Scientist: The target is an archaeal ribosomal subunit interface protein: MMFKRIVQKAKRVSAGIVGVFRKRPEIQVAGLREGDTAFKESIEEECRKTLGKIRKMLAEAEGIEIYVKATGEGKQRLYELRGTMFTEKGDLHASAEGRELYGALTRVLYEFENEARRAKSWKNDKRL

The starting design is a 91-residue minibinder: SEELAELVLEIISSISDPEIRRSFVRNQAFAFKPHARRRGVELTEELIEAALSDPEARREFARKLAEGMLSFAEEEGISPSELLERVRRLQ

Modelled complex:
Amino acid sequence: MMFKRIVQKAKRVSAGIVGVFRKRPEIQVAGLREGDTAFKESIEEECRKTLGKIRKMLAEAEGIEIYVKATGEGKQRLYELRGTMFTEKGDLHASAEGRELYGALTRVLYEFENEARRAKSWKNDKRL
Amino acid sequence: SEELAELVLEIISSISDPEIRRSFVRNQAFAFKPHARRRGVELTEELIEAALSDPEARREFARKLAEGMLSFAEEEGISPSELLERVRRLQ
């Protein structure tokens, strides 16, 4: 018991230190189960398209991360997506769920597009 | 393969609930779209929508989806016969 605790503590500290120096890729997809790994590339493609579109409105947008939580089996599978968009000024969060992963993904990404539009409009209005 | 496409077609056709069939078809299409593209086939929105109700479109969709499934299986080191066996278990 004590040995396992020491090893687990060392892993957490080491992972934390590594995380400080980790380069963040522009697009990240996490949480996919073994049975859903085929979705990864399609999610990445949609995120890349959306990030490119957002950068035209909000140049400081740096990346998008999508976390996928799947529950249920087969034809009854439910997907919950949690998205984070990284910007120089902070992170934006959105989530959606549905039985069609693409539909849930589109709703998350649409929220990021909306926030980008609001941020652009706000920036223009605050100019002195 | 033609056998894989026939299995896919049978699975889709066995779904009597139109909402469940729609979700299933759209999920498979979304997952395998880039993999099918590497095989030179496109899972277009027009074909996906038509496959929900038109038997001929559904057969074409199944053939194209099977190409995507084979491409992904190859990347994962899964043989076509193993892939077929896995798909049969869905029935």
């Amino acid at each position: 018991m004590m040995f396992k605790r020491i090893v687990q503590k060392a892993k957490r500290v080491s992972a934390g230190i590594v995380g400080v120096f980790r380069k963040r890729p522009e697009i990240q997809v996490a949480g996919l189960r073994e049975g859903d790994t085929a979705f990864k590339e399609s999610i990445e493609e949609e995120c890349r398209k959306t990030l490119g579109k957002i950068r035209k409105m909000l140049a400081e947008a740096e990346g998008i991360e999508i976390y996928v939580k799947a529950t249920g089996e087969g034809k009854q599978r439910l997907y919950e997506l949690r998205g984070t968009m990284f910007t120089e000024k902070g992170d934006l969060h959105a989530s959606a769920e549905g039985r069609e992963l693409y539909g849930a993904l589109t709703r998350v990404l649409y929220e990021f597009e909306n926030e980008a539009r609001r941020a652009k409009s706000w920036k223009n209005d605050k100019r002195l | 393969s033609e056998e894989l496409a026939e299995l896919v077609l049978e699975i889709i056709s066995s779904i009597s609930d139109p909402e469940i069939r729609r979700s299933f078809v759209r999920n498979q299409a979304f997952a395998f779209k880039p993999h099918a593209r590497r095989r030179g086939v496109e899972l277009t929105e027009e074909l996906i929508e038509a496959a929900l109700s038109d038997p001929e479109a559904r057969r074409e969709f199944a053939r194209k989806l099977a190409e995507g499934m084979l491409s992904f299986a190859e990347e994962e080191g899964i043989s076509p016969s193993e892939l077929l066996e896995r798909v049969r278990r869905l029935q």

Where do they meet?

Colleague: The binder's second helix lies against target helix residues from A38 to E46, alongside the target's L101, Y102 and L105 and its loop residues K75, R99 and E100. The site is a hydrophobic patch with a charged, mostly acidic rim. All structures and binding effects here are computed, not measured.

Scientist: How does a candidate with I20N and F30W, both in binder helix 2, fare?

Colleague: It is predicted to diminish binding. In the starting design, I20 rests against target K75, while F30 nestles among target F39, S42, I43, E46, L101, Y102 and L105. The candidate cannot be placed reliably on the target. Tryptophan may be too bulky for that pocket, or asparagine too polar for the lysine's carbon chain, but their effects cannot be separated. The starting design remains the current lead.

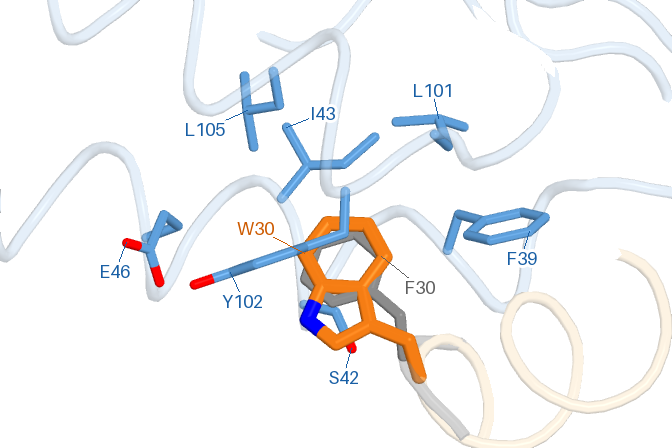
Binder F30W with target F39, S42, I43, E46, L101, Y102 and L105, showing the old side chain in gray, the new in orange and target residues in blue. In every panel, a dashed line is a polar contact in that particular model; the text follows the consensus of the predictions, so the two can differ.

Scientist: What about R37K, further along that helix?

Colleague: It comes out about level and is not kept. The arginine forms a salt bridge with target E45, whereas the shorter lysine finds no lasting partner, and binder P34 loses its contact with target S42. Those interactions apparently contribute little.

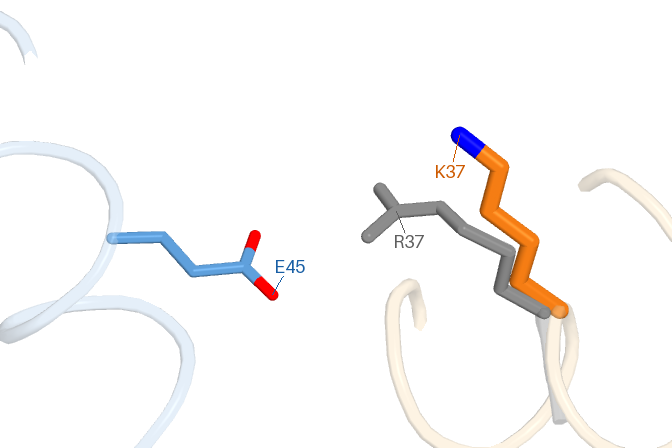
Binder R37K with target E45.

Scientist: And N27L, in the middle of helix 2?

Colleague: That candidate is inferior by the score, so N27 stays. The asparagine lies against target F39 and hydrogen-bonds to the backbone of target R99 and L101. Leucine is similar in size but its side chain cannot make those bonds, which may be why no dependable binding arrangement emerges.

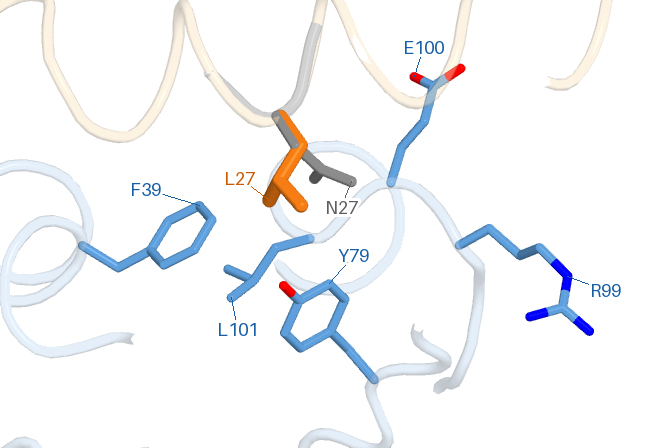
Binder N27L, superimposed on the earlier design's pose, with target F39, Y79, R99, E100 and L101.

Scientist: What does S23A do, one helical turn earlier?

Colleague: It is predicted to boost binding, and this candidate becomes the current lead. Both serine and alanine sit against target R99, so the contacts do not explain the gain. Alanine favors helices more than serine does and may steady this stretch of the binding helix.

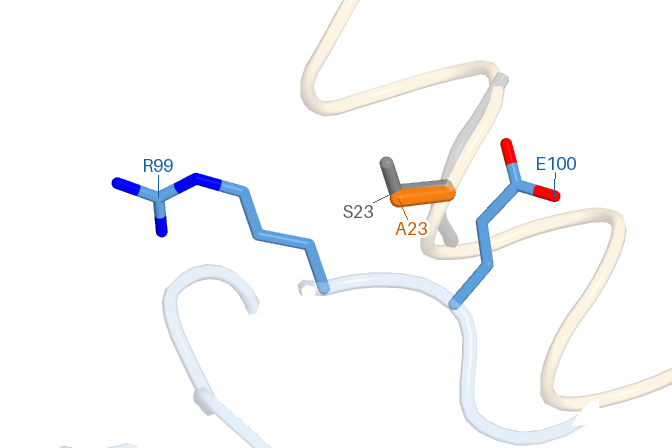
Binder S23A with target R99 and E100.

Scientist: How about V41I, in a binder loop?

Colleague: It comes out ahead and is carried forward with A23. Neither valine nor isoleucine makes a persistent contact with the target. The extra carbon might improve packing within the binder, though that is only a guess.

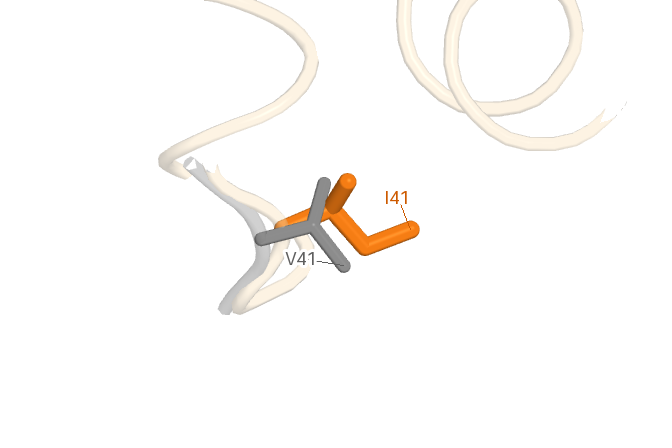
Binder V41I, with no target residue near enough to draw.

Scientist: Suppose the current lead takes N27H?

Colleague: It falls far behind, with no trustworthy placement on the target, and is dropped. Histidine can form hydrogen bonds, but its ring is larger than asparagine's amide and positions its polar atoms differently. It probably cannot fit beside target F39 while also reaching the backbone of R99 and L101.

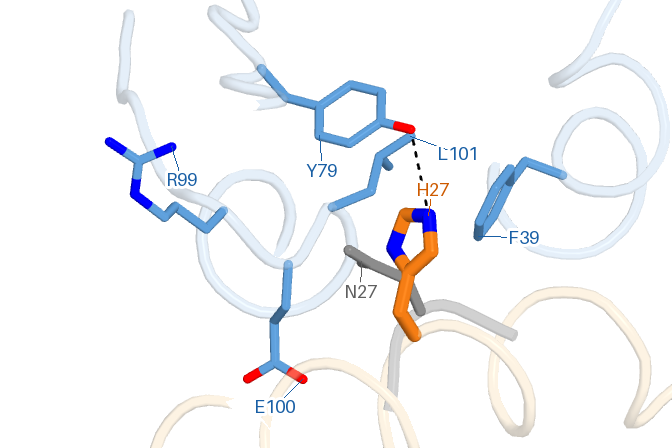
Binder N27H with target F39, Y79, R99, E100 and L101.

Scientist: What happens with E60K, in binder helix 4?

Colleague: The candidate is superior by the score, so K60 joins the current lead. Neither residue engages the target consistently, and binder H35 even loses its hydrogen bond to the backbone of target A38. The contacts leave the gain unexplained, although a less negative binder might suit the acidic site.

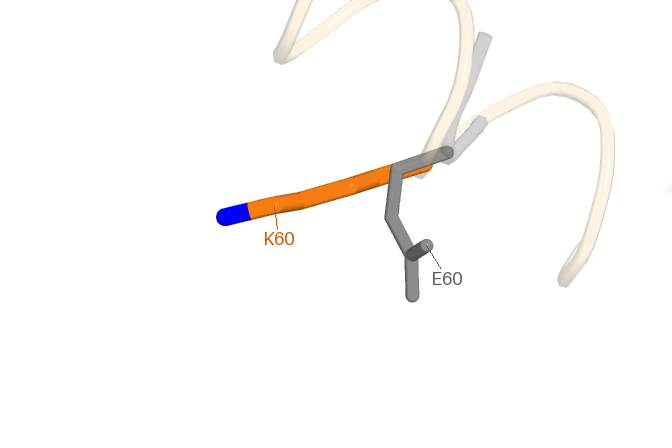
Binder E60K, with no target residue within drawing range.

Scientist: And the substitution N27T?

Colleague: It is predicted to diminish binding sharply, and the asparagine is retained. The modelled complex becomes uncertain. Threonine is polar, but its hydroxyl may fall short of the target backbone at R99 and L101, and its branching near the main chain is unfavorable in a helix. Polarity alone seems insufficient here.

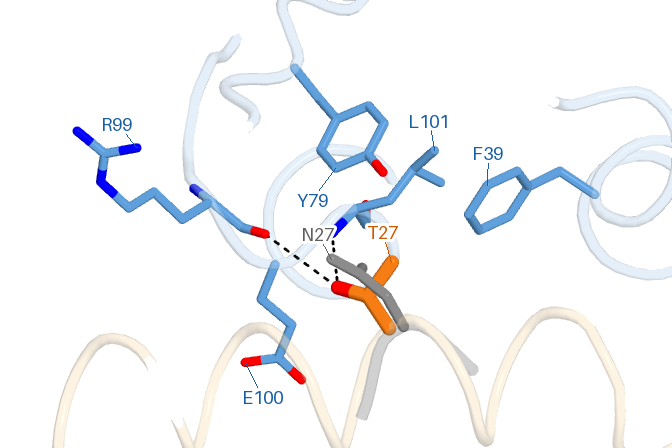
Binder N27T with target F39, Y79, R99, E100 and L101.

Scientist: How does A31V, also in helix 2, compare?

Colleague: It is far inferior by the score and is set aside. The alanine tucks against target A38 and F39, and its backbone hydrogen-bonds to target S42. With valine there is no convincing fit. The helices probably approach too closely here to admit two more methyl groups.

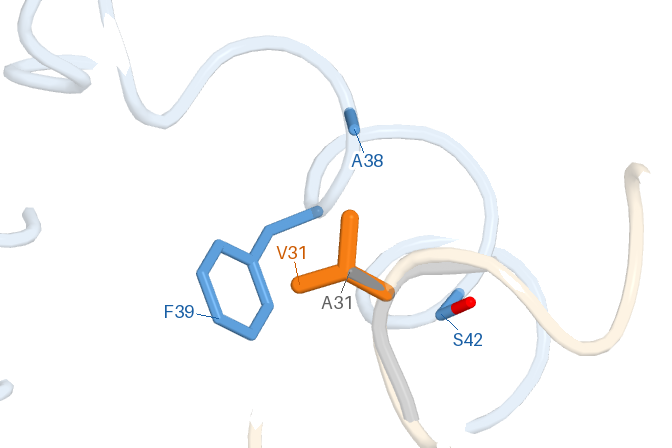
Binder A31V, overlaid on the earlier design's pose, with target A38, F39 and S42.

Scientist: What about R26S, in the same helix?

Colleague: It comes out behind, so R26 stays. In the current lead, the arginine lies along target E100. Serine keeps that contact and adds a hydrogen bond to E100, but binder S14 loses a hydrogen bond to target K75. That loss, or the removal of a positive charge beside the glutamate, may outweigh the new bond.

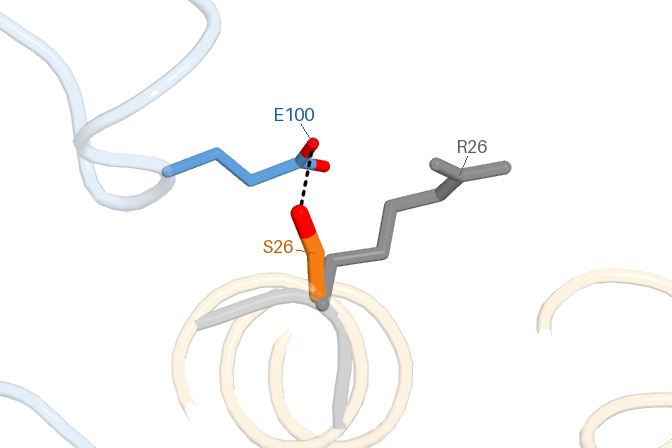
Binder R26S with target E100.

Scientist: And A23M together with R26E?

Colleague: The pair is predicted to diminish binding greatly, and neither is kept. Binder A23 and R26 rest on target R99 and E100 respectively, while the candidate has no well-defined position. Glutamate could repel E100 and methionine could crowd R99, but neither substitution appears alone, so the blame cannot be assigned.

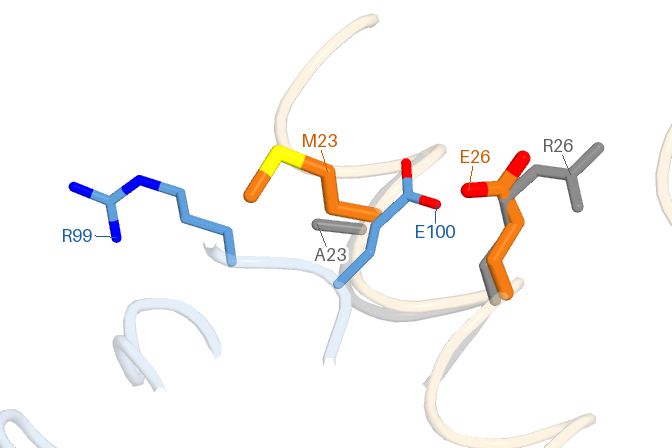
Binder A23M and R26E, superimposed on the earlier design's pose, with target R99 and E100.

Scientist: What comes of S1D, at the binder's N-terminus, with V87A in helix 5?

Colleague: This candidate comes out ahead and becomes the current lead. Neither position holds a contact with the target before or after. Elsewhere, though, binder R86 gains a salt bridge with target E34, and binder L90 settles against target G74. A smaller residue at 87 might let helix 5 shift toward the target, but the credit belongs to the pair.

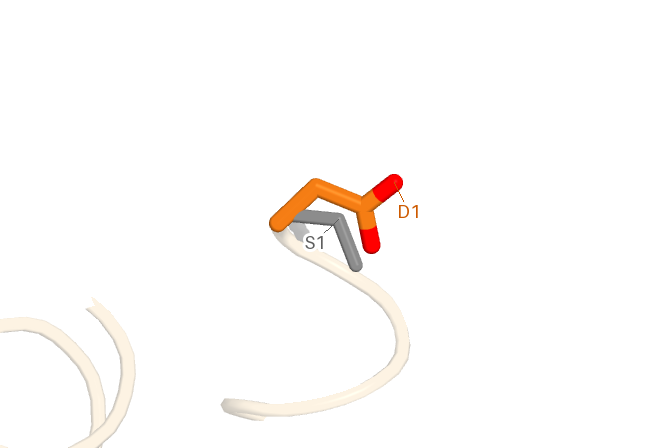
Binder S1D, with no target residue close enough to show.

Scientist: How does R86E, in helix 5, fare?

Colleague: It is inferior by the score and is not adopted. The salt bridge to target E34 gives way to a contact with target M2, and binder L90 leaves target G74. Reversing the charge plausibly releases helix 5 from this edge of the site.

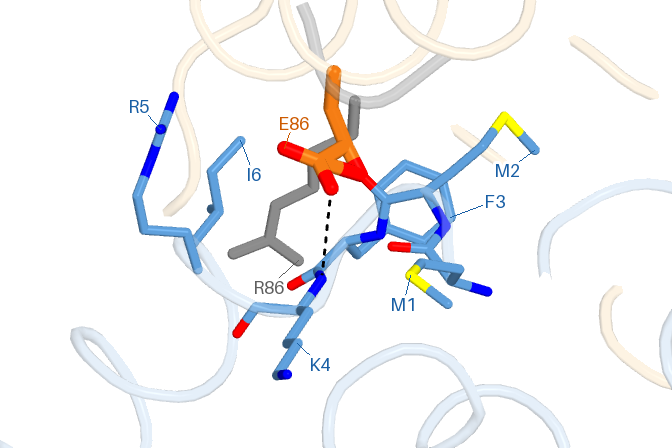
Binder R86E, with the old binder laid onto the new pose, beside target M1, M2, F3, K4, R5 and I6.

Scientist: What about N27W combined with F72T, in helix 4?

Colleague: That candidate comes out far behind and is discarded, and where it would sit is unclear. Tryptophan is unlikely to reproduce the asparagine's bonds to the backbone of target R99 and L101, while threonine offers much less surface than F72 lays against target T37 and A38. Either or both could be responsible.

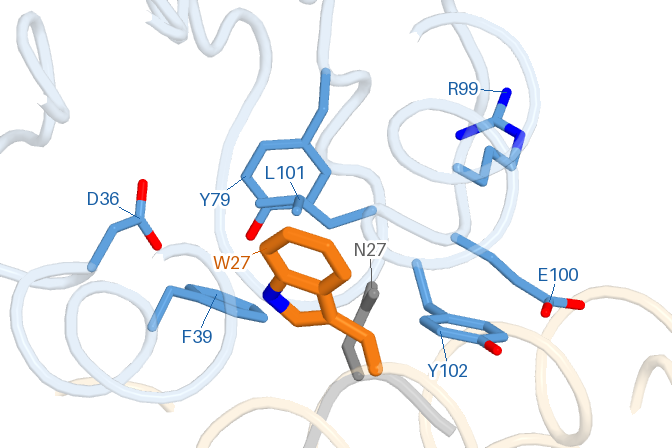
Binder N27W, overlaid on the earlier design's pose, with target D36, F39, Y79, R99, E100, L101 and Y102.

Scientist: And I20V, early in helix 2?

Colleague: Predicted binding is essentially unchanged, and the current lead keeps I20. Valine leans on target K75 just as isoleucine does, so a slightly smaller hydrophobic side chain appears to serve equally well.

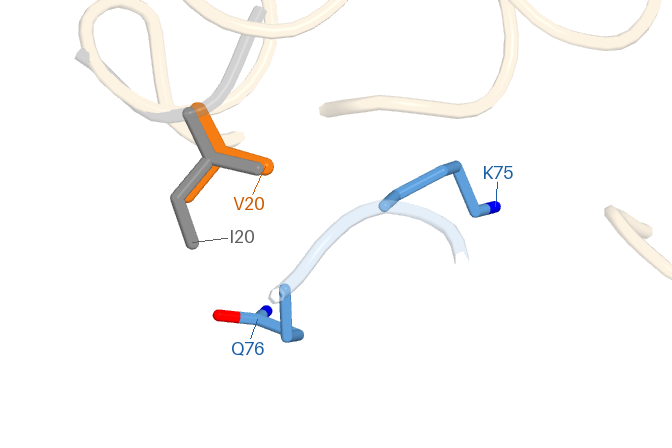
Binder I20V with target K75 and Q76.

Scientist: What does R38K do, at the other end of that helix?

Colleague: It is about even by the score, so R38 remains. Both side chains form a salt bridge with target E41, suggesting that either positive group suits this spot.

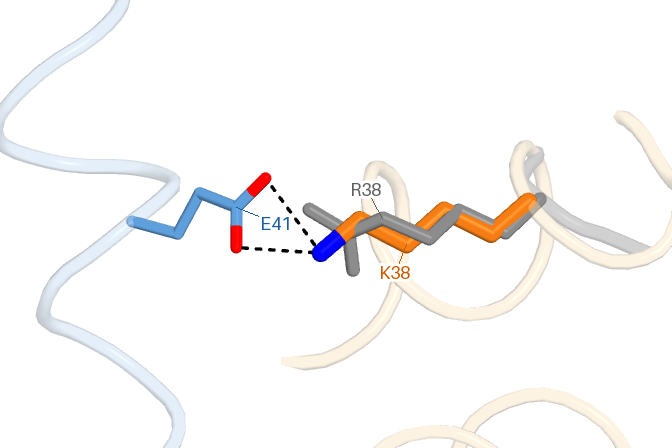
Binder R38K with target E41.

Scientist: How about F72L?

Colleague: It is predicted to diminish binding severely and is rejected. The phenylalanine covers target T37 and A38, and with leucine no reliable complex is modelled. Leucine is still hydrophobic, so the ring's size or flat shape probably matters, whether against the target or within the binder.

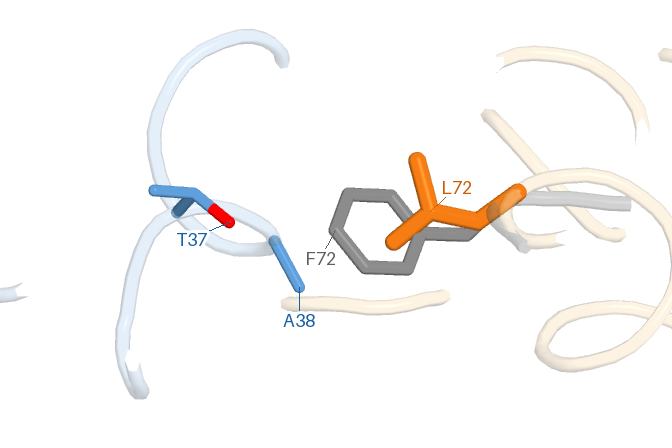
Binder F72L with target T37 and A38.

Scientist: Which design is best overall?

Colleague: The one carrying S1D, S23A, V41I, E60K and V87A, which is far superior to the start by the score and has a confidently predicted interface: DEELAELVLEIISSISDPEIRRAFVRNQAFAFKPHARRRGIELTEELIEAALSDPEARRKFARKLAEGMLSFAEEEGISPSELLERARRLQ

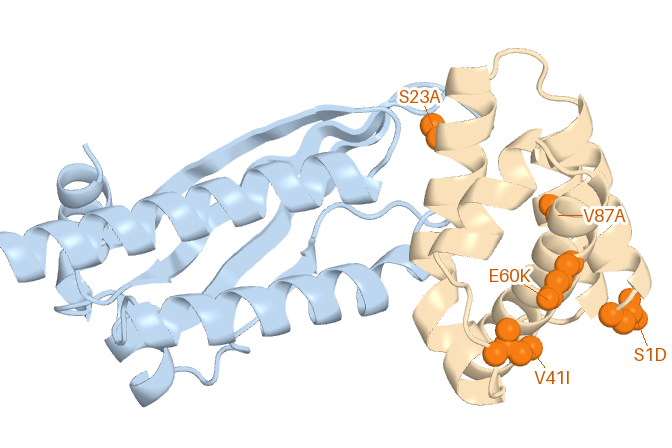
The whole final complex, with the target pale blue, the binder pale orange and the side chains that differ from the start as orange spheres.

Scientist: So what does this target want from a binder?

Colleague: The predictions favor a closely fitted center. That means asparagine at binder position 27 to bond with the target backbone at R99 and L101, a small alanine at 31 against target A38 and F39, and phenylalanine at 72 over target T37 and A38. Binder F30 fills the hydrophobic pocket, though its only replacement comes paired with another substitution.

Around the rim, they favor positive residues facing target glutamates: arginine at 26 for E100, arginine at 86 for E34, and arginine or lysine at 38 for E41. Position 37 tolerates lysine, 20 accepts isoleucine or valine, and 23 prefers alanine to serine. Most predicted gains arise at positions outside the contact surface, so those deserve attention too. The changes to avoid are replacing N27, enlarging A31, removing the ring of F72, and putting acidic side chains opposite the target's glutamates.